Engineer: The target is a GNAT family acetyltransferase from Candidatus Methanoplasma termitum, possibly one domain of it: MRFRSMETSVKHDEGRGRFDLYADGKKGGYLTYEIYGGSLDIQHTVVEPEFRGKGLGEILLDAAVKYANKKGLKIVPSCSFAAKKLS

The starting design is a 94-residue minibinder: MPSERLVLRSRSGKRSYRLEVELIGNVLIAELFDSKGERIKRLEATSRKEYEKTYDFIVKQGKRMGKVEEAERFIRRVIRRRRELEEEEEALRQ

Predicted complex (target, then binder):
């Protein structure tokens, strides 16, 4: 039996402070952040209803964490999803 | 009339600084004054990069004045208000 995992990609709009997540070519969610005081402050993490429960929010968080690490920034999980996952 | 305002003062010592920050529309203005009331620095921000530079300045002054939490709380209010304004502008364009 063969199954196919969901194809995901993340686009980082650094100028707008957001990551956009695409799943199988459809927009599946996004994450927004602000940078201040050496922190990357995660403001919103949104996953479209049809993609919830499939780990897409975690993919967005991982992208933000990798970027913060690359830039030497500390994560501040201001949105409820980020706070829950990174506690 | 600003939609958000912060005033921080040095607690004591020979250097008595005052930081004033206001959000007026989408413009964030931060000014630092010495003990004689003379302005020694002014930042005015409208772009994302200018906001980030101004946030860093506000936090730096908050640290110097022992009021970092108040400074960061103000920045979060500014961030929230900026999102509200962007949403209002987008709705009007539609």
């Amino acid at each position: 039996m063969r199954f196919r995992s969901m194809e995901t990609s993340v686009k980082h709009d650094e100028g707008r402070g957001r990551f956009d997540l695409y799943a199988d070519g459809k927009k599946g969610g996004y994450l927004t952040y602000e940078i201040y005081g050496g922190s990357l402050d995660i403001q919103h993490t949104v996953v479209e209803p049809e993609f919830r429960g499939k780990g897409l929010g975690e993919i967005l968080l991982d992208a933000a964490v990798k970027y913060a690490n690359k830039k030497g920034l500390k994560i501040v999980p201001s949105c409820s999803f980020a706070a829950k996952k990174l506690s | 009339m600003p939609s958000e305002r912060l005033v921080l003062r040095s607690r004591s010592g020979k250097r008595s600084y005052r930081l004033e920050v206001e959000l007026i529309g989408n413009v964030l203005i931060a000014e630092l004054f010495d003990s004689k009331g003379e302005r020694i620095k002014r930042l005015e921000a409208t772009s994302r990069k200018e906001y980030e530079k101004t946030y860093d300045f506000i936090v730096k002054q908050g640290k110097r004045m022992g009021k970092v939490e108040e400074a960061e709380r103000f920045i979060r209010r500014v961030i929230r208000r900026r999102r509200e304004l962007e949403e209002e502008e987008e709705a009007l364009r539609q």

Where do they meet?

Analyst: Two binder helices lie against target strands and nearby residues. On the first, R48 contacts target R16, hydrogen-bonds to the Y33 backbone and forms a salt bridge with E34, while binder Y55 and V59 rest against target Y36 and G37. On the second, I75 and I79 meet target Y36, I79 and R82 engage target E34, and R83 reaches target Q43 and H44. All structures and binding changes here are computed, not measured.

Engineer: What does R48Q/I79L/E89L do?

Analyst: It is predicted to bind much worse. Glutamine cannot keep R48's salt bridge to target E34, leucine may reshape the contact with target Y36, and E89 has no steady partner. Without a reliable pose, the cause stays open.

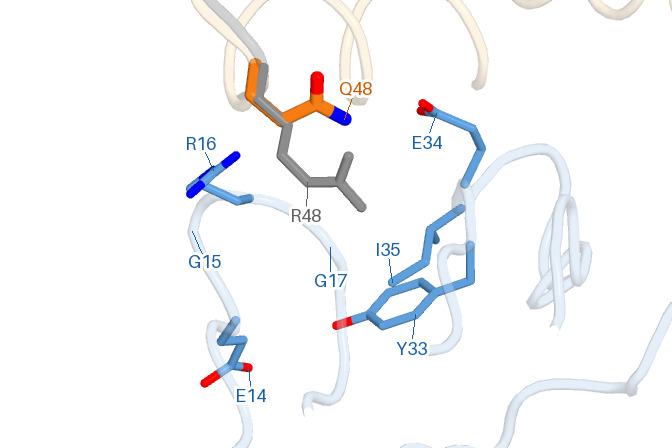
R48Q overlaid on the parent pose, with the old side chain gray, the new one orange and target residues, including R16, Y33 and E34, blue. In every panel, a dashed line is a polar contact in that particular model; only those that persist from model to model count as bonds in the text.

Engineer: And E52D/I75P/R83V?

Analyst: This is expected to reduce affinity sharply, with no dependable placement. E52 only grazes target I35, but proline may distort the helix facing target Y36, and valine cannot make R83's hydrogen bond to target Q43.

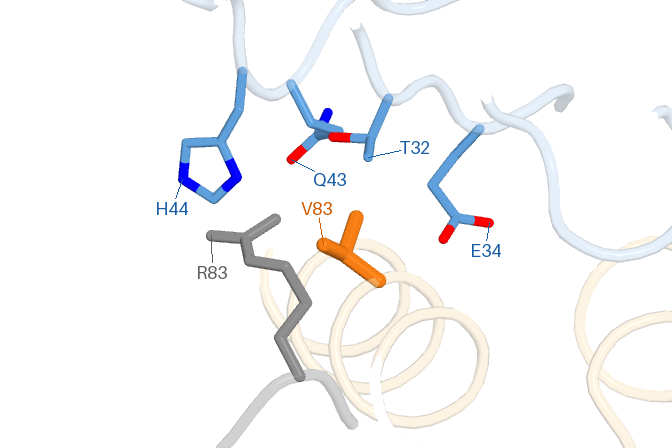
R83V overlaid on the parent pose near target Q43 and H44.

Engineer: What about Y55V/R83Q?

Analyst: The pair is predicted to be very harmful, leaving the pose uncertain. Both side chains shorten, perhaps falling short of target Y36 and of Q43 and H44, respectively.

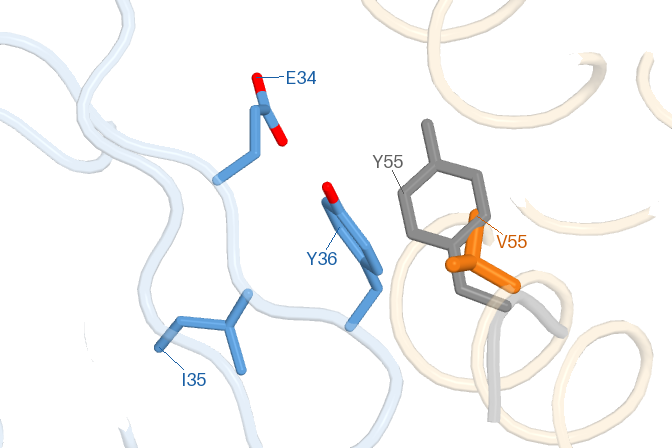
Y55V overlaid on the parent pose beside target E34, I35 and Y36.

Engineer: How does R42S/K53E fare?

Analyst: It is predicted to bind far worse, and no clear pose emerges. The binder loses positive charge, but neither original residue steadily touches the target, so contacts don't explain this.

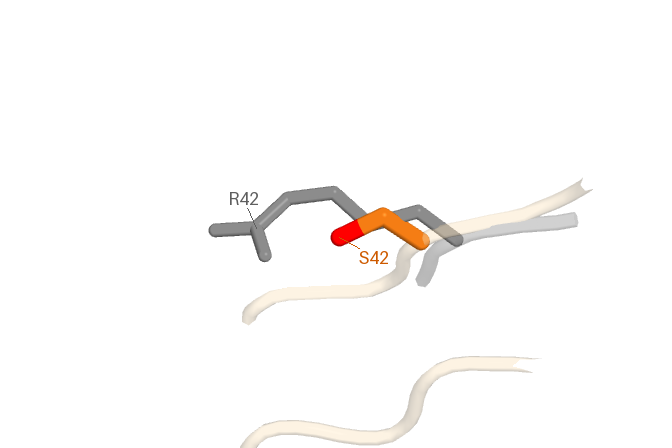
R42S, with no target residue close enough to draw.

Engineer: And R48K/I75M/R76Q?

Analyst: This candidate is expected to reduce affinity greatly and cannot be placed reliably. Lysine keeps R48's charge but may miss its hydrogen bond to target Y33. Flexible methionine replaces I75 against target Y36, while R76 has only marginal contacts to lose.

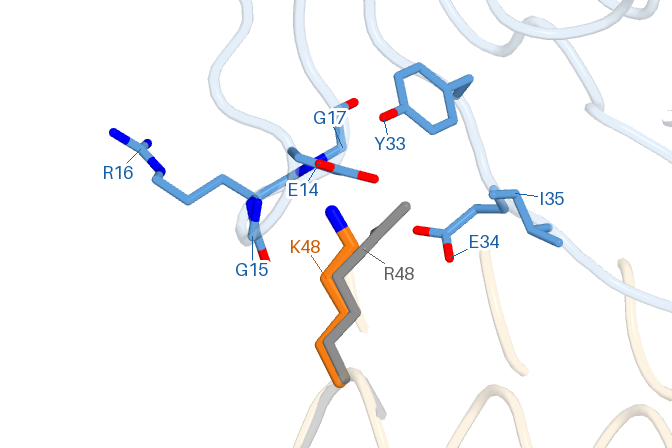
R48K overlaid on the parent pose near target R16, Y33 and E34.

Engineer: What happens with D56E/R82Y?

Analyst: It is predicted to be very harmful, with no settled pose. D56 merely brushes target Y36 and G37, and tyrosine cannot keep R82's salt bridge to target E34, but neither change is isolated.

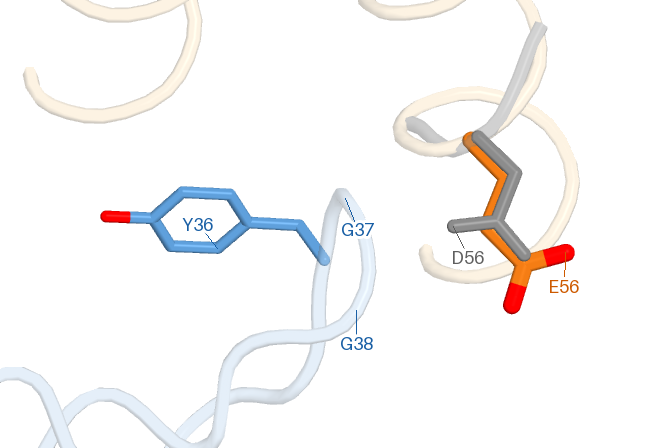
D56E overlaid on the parent pose beside target Y36, G37 and G38.

Engineer: What about R48Q/E52R/I79L?

Analyst: This is expected to enhance affinity greatly, and it becomes the parent sequence. Q48 trades arginine's contacts for a hydrogen bond to target E34, and R52 skims the region around target E14, where positive charge may suit. L79 keeps target E34 and Y36 and adds D41 and Q43, so leucine's shape may fit these strands better. Binder R76 and R83 gain packing against target Y36 and Q43, and binder E86 hydrogen-bonds to target H44. Since R48Q/I79L with E89L is predicted to bind much worse, having R52, keeping E89 or both appears to matter.

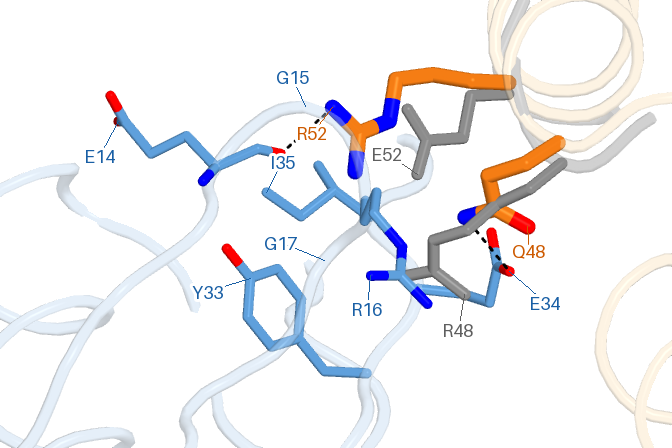
R48Q/E52R near target E14, R16 and E34, with the old binder overlaid on the new pose.

Engineer: And E72Y/L79I?

Analyst: It is predicted to bind far worse, without a trustworthy pose. Restoring isoleucine may give up target D41 and Q43, while a ring replacing E72 could crowd its neighbour, target Y36.

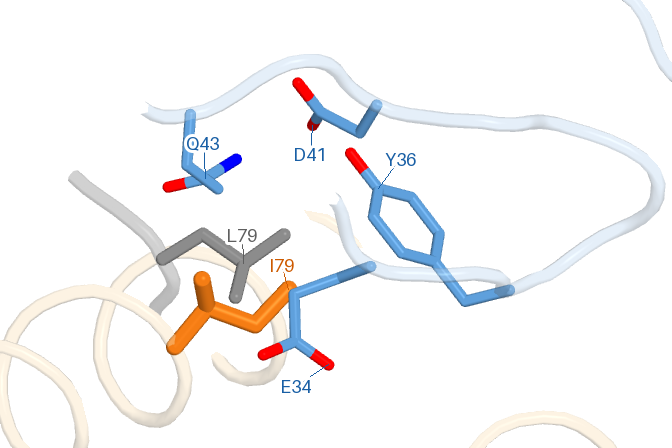
L79I beside target E34, Y36, D41 and Q43.

Engineer: What does Q48F/R52Y/V59M do?

Analyst: These changes are expected to reduce affinity substantially, and the placement is unresolved. Phenylalanine cannot make Q48's hydrogen bond to target E34, tyrosine removes R52's charge, and methionine may fit poorly against target G37.

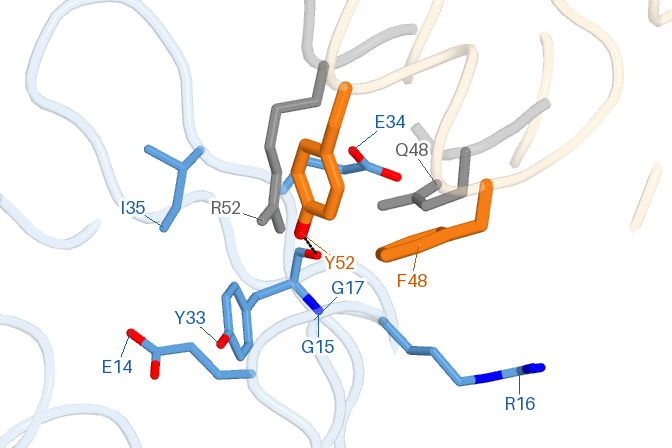
Q48F/R52Y near target R16, Y33 and E34.

Engineer: How about V59Y/E72N/R76K?

Analyst: That is predicted to be very harmful. Yet Y59 still meets target G37, and N72 and K76 still lie against target Y36, so the contacts don't account for it.

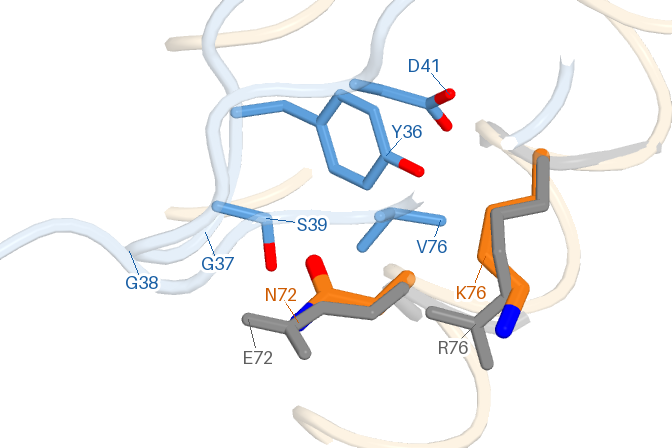
E72N/R76K near target Y36, G37 and D41.

Engineer: And R83N/R93Q?

Analyst: This candidate is predicted to bind much worse. N83 hydrogen-bonds to target Q43 and H44 but loses arginine's packing against them. Binder position 93 has no steady contact either way, which suggests that R83's long side chain matters.

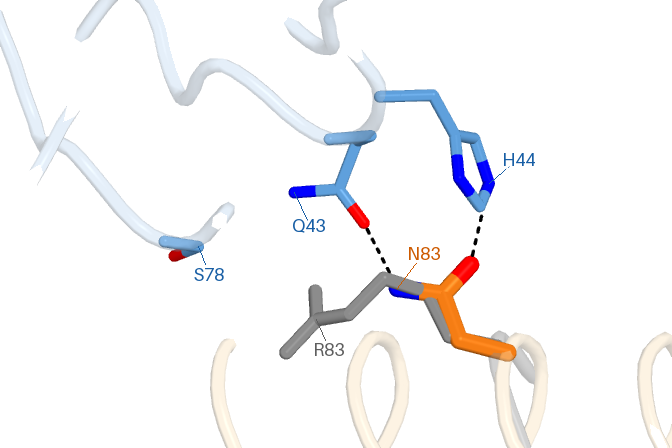
R83N beside target Q43, H44 and S78.

Engineer: What about V59T/I75W?

Analyst: It is expected to reduce affinity sharply, leaving no clear pose. Threonine puts a hydroxyl where valine meets target G37, and tryptophan may be too bulky for I75's place against target Y36.

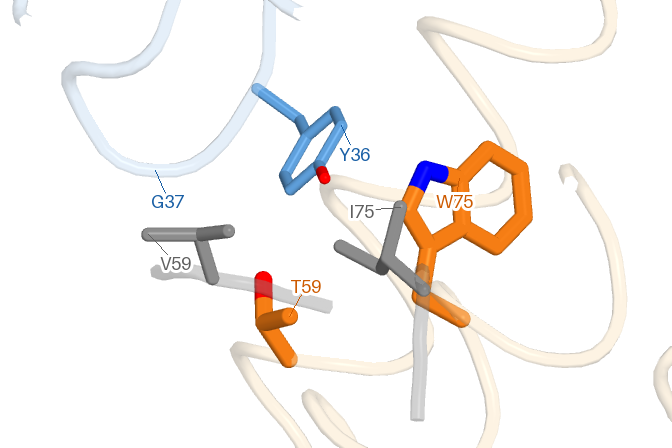
V59T/I75W beside target Y36 and G37.

Engineer: And L79F/E86L?

Analyst: Together they are predicted to be very harmful, with uncertain placement. Phenylalanine may overfill leucine's space on the target strands, and L86 cannot keep the hydrogen bond to target H44.

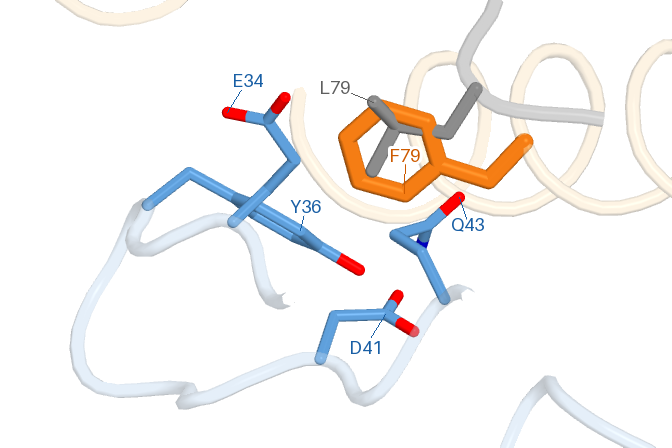
L79F among target E34, Y36, D41 and Q43.

Engineer: How does E38R/Y55F fare?

Analyst: It is predicted to bind better, and both changes join the parent sequence. Binder position 38, in a loop, has no steady contact before or after. Y55 grazes target E34 and Y36, whereas F55, lacking the hydroxyl, grazes only Y36. Binder Q48 shifts its hydrogen bond from target E34 to the R16 backbone, and L79 loses its packing against target D41. These shifts don't clearly explain the gain.

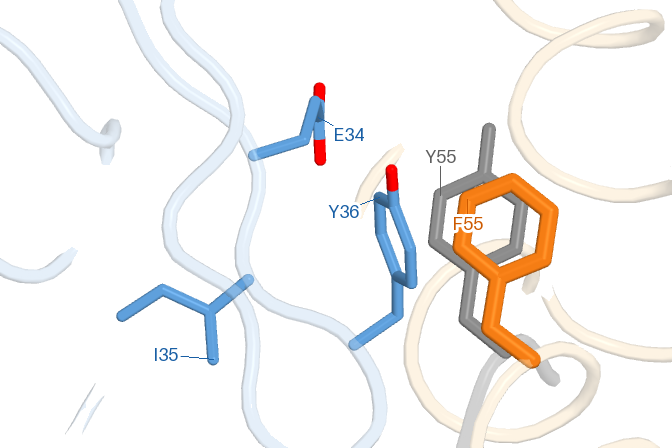
Y55F beside target E34, I35 and Y36.

Engineer: And V59T/R76Y/R83T?

Analyst: This candidate is expected to reduce affinity greatly, and its position on the target is unclear. Threonine at 59 adds polarity beside target G37, and a ring replacing binder R76 could crowd target Y36. T83 is probably too short to keep arginine's contacts with target Q43 and H44.

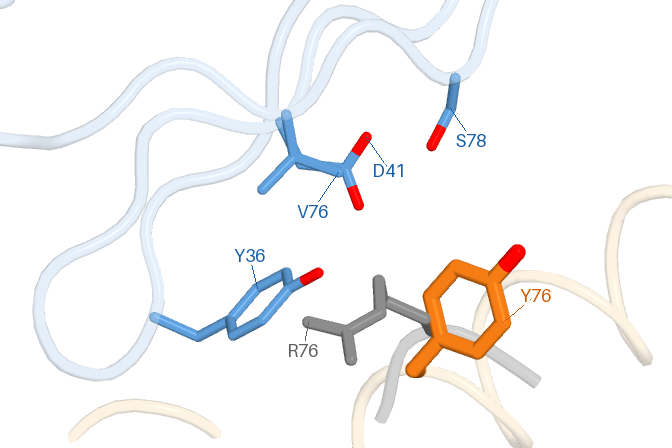
R76Y near target Y36, D41, V76 and S78.

Engineer: What about Q48N/R82K?

Analyst: It is predicted to be harmless, with about the same affinity, so the parent sequence stays. N48 loses the hydrogen bond to target R16, and K82 the salt bridge to target E34. Binder R52 now lies against target R16 and hydrogen-bonds to its backbone, which may compensate.

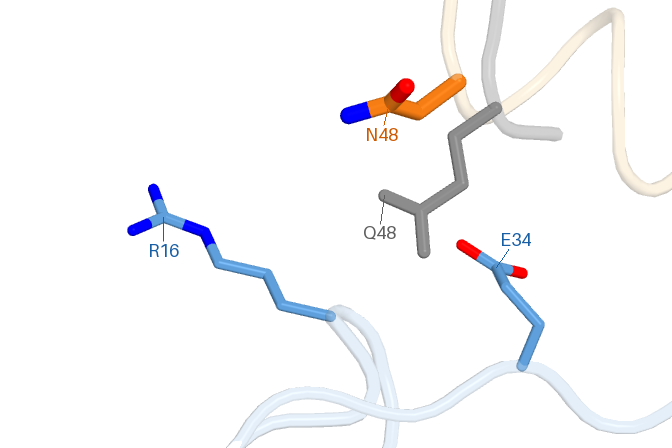
Q48N near target R16 and E34.

Engineer: Which design is best overall?

Analyst: The one carrying E38R/R48Q/E52R/Y55F/I79L, which has a confidently modelled interface and is predicted to bind far better than the start: MPSERLVLRSRSGKRSYRLEVELIGNVLIAELFDSKGRRIKRLEATSQKEYRKTFDFIVKQGKRMGKVEEAERFIRRVLRRRRELEEEEEALRQ

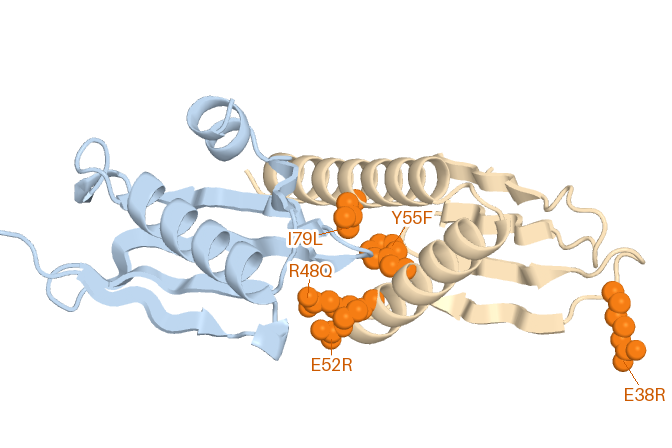
The final complex, with the target pale blue, the binder pale orange and side chains that differ from the start as orange spheres.

Engineer: What does this target want from a binder?

Analyst: The predictions favor an interface carried mainly by the binder's second helix. There, E72, I75, R76 and L79 surround target Y36, with medium-sized aliphatic side chains at 75 and 79. A long arginine at 83 meets target Q43 and H44, and glutamate at 86 hydrogen-bonds to that histidine.

On the first helix, they favor compact valine at 59 against target G37, and a polar side chain at 48 or 52 that reaches the backbone of target R16. Binder R82 pairs with target E34, though that bridge appears dispensable in at least one combination.

They disfavor candidates with proline in the second helix, large rings at binder 75 or 79, or shorter residues at 83. Every candidate combines changes, so these individual preferences remain inferences.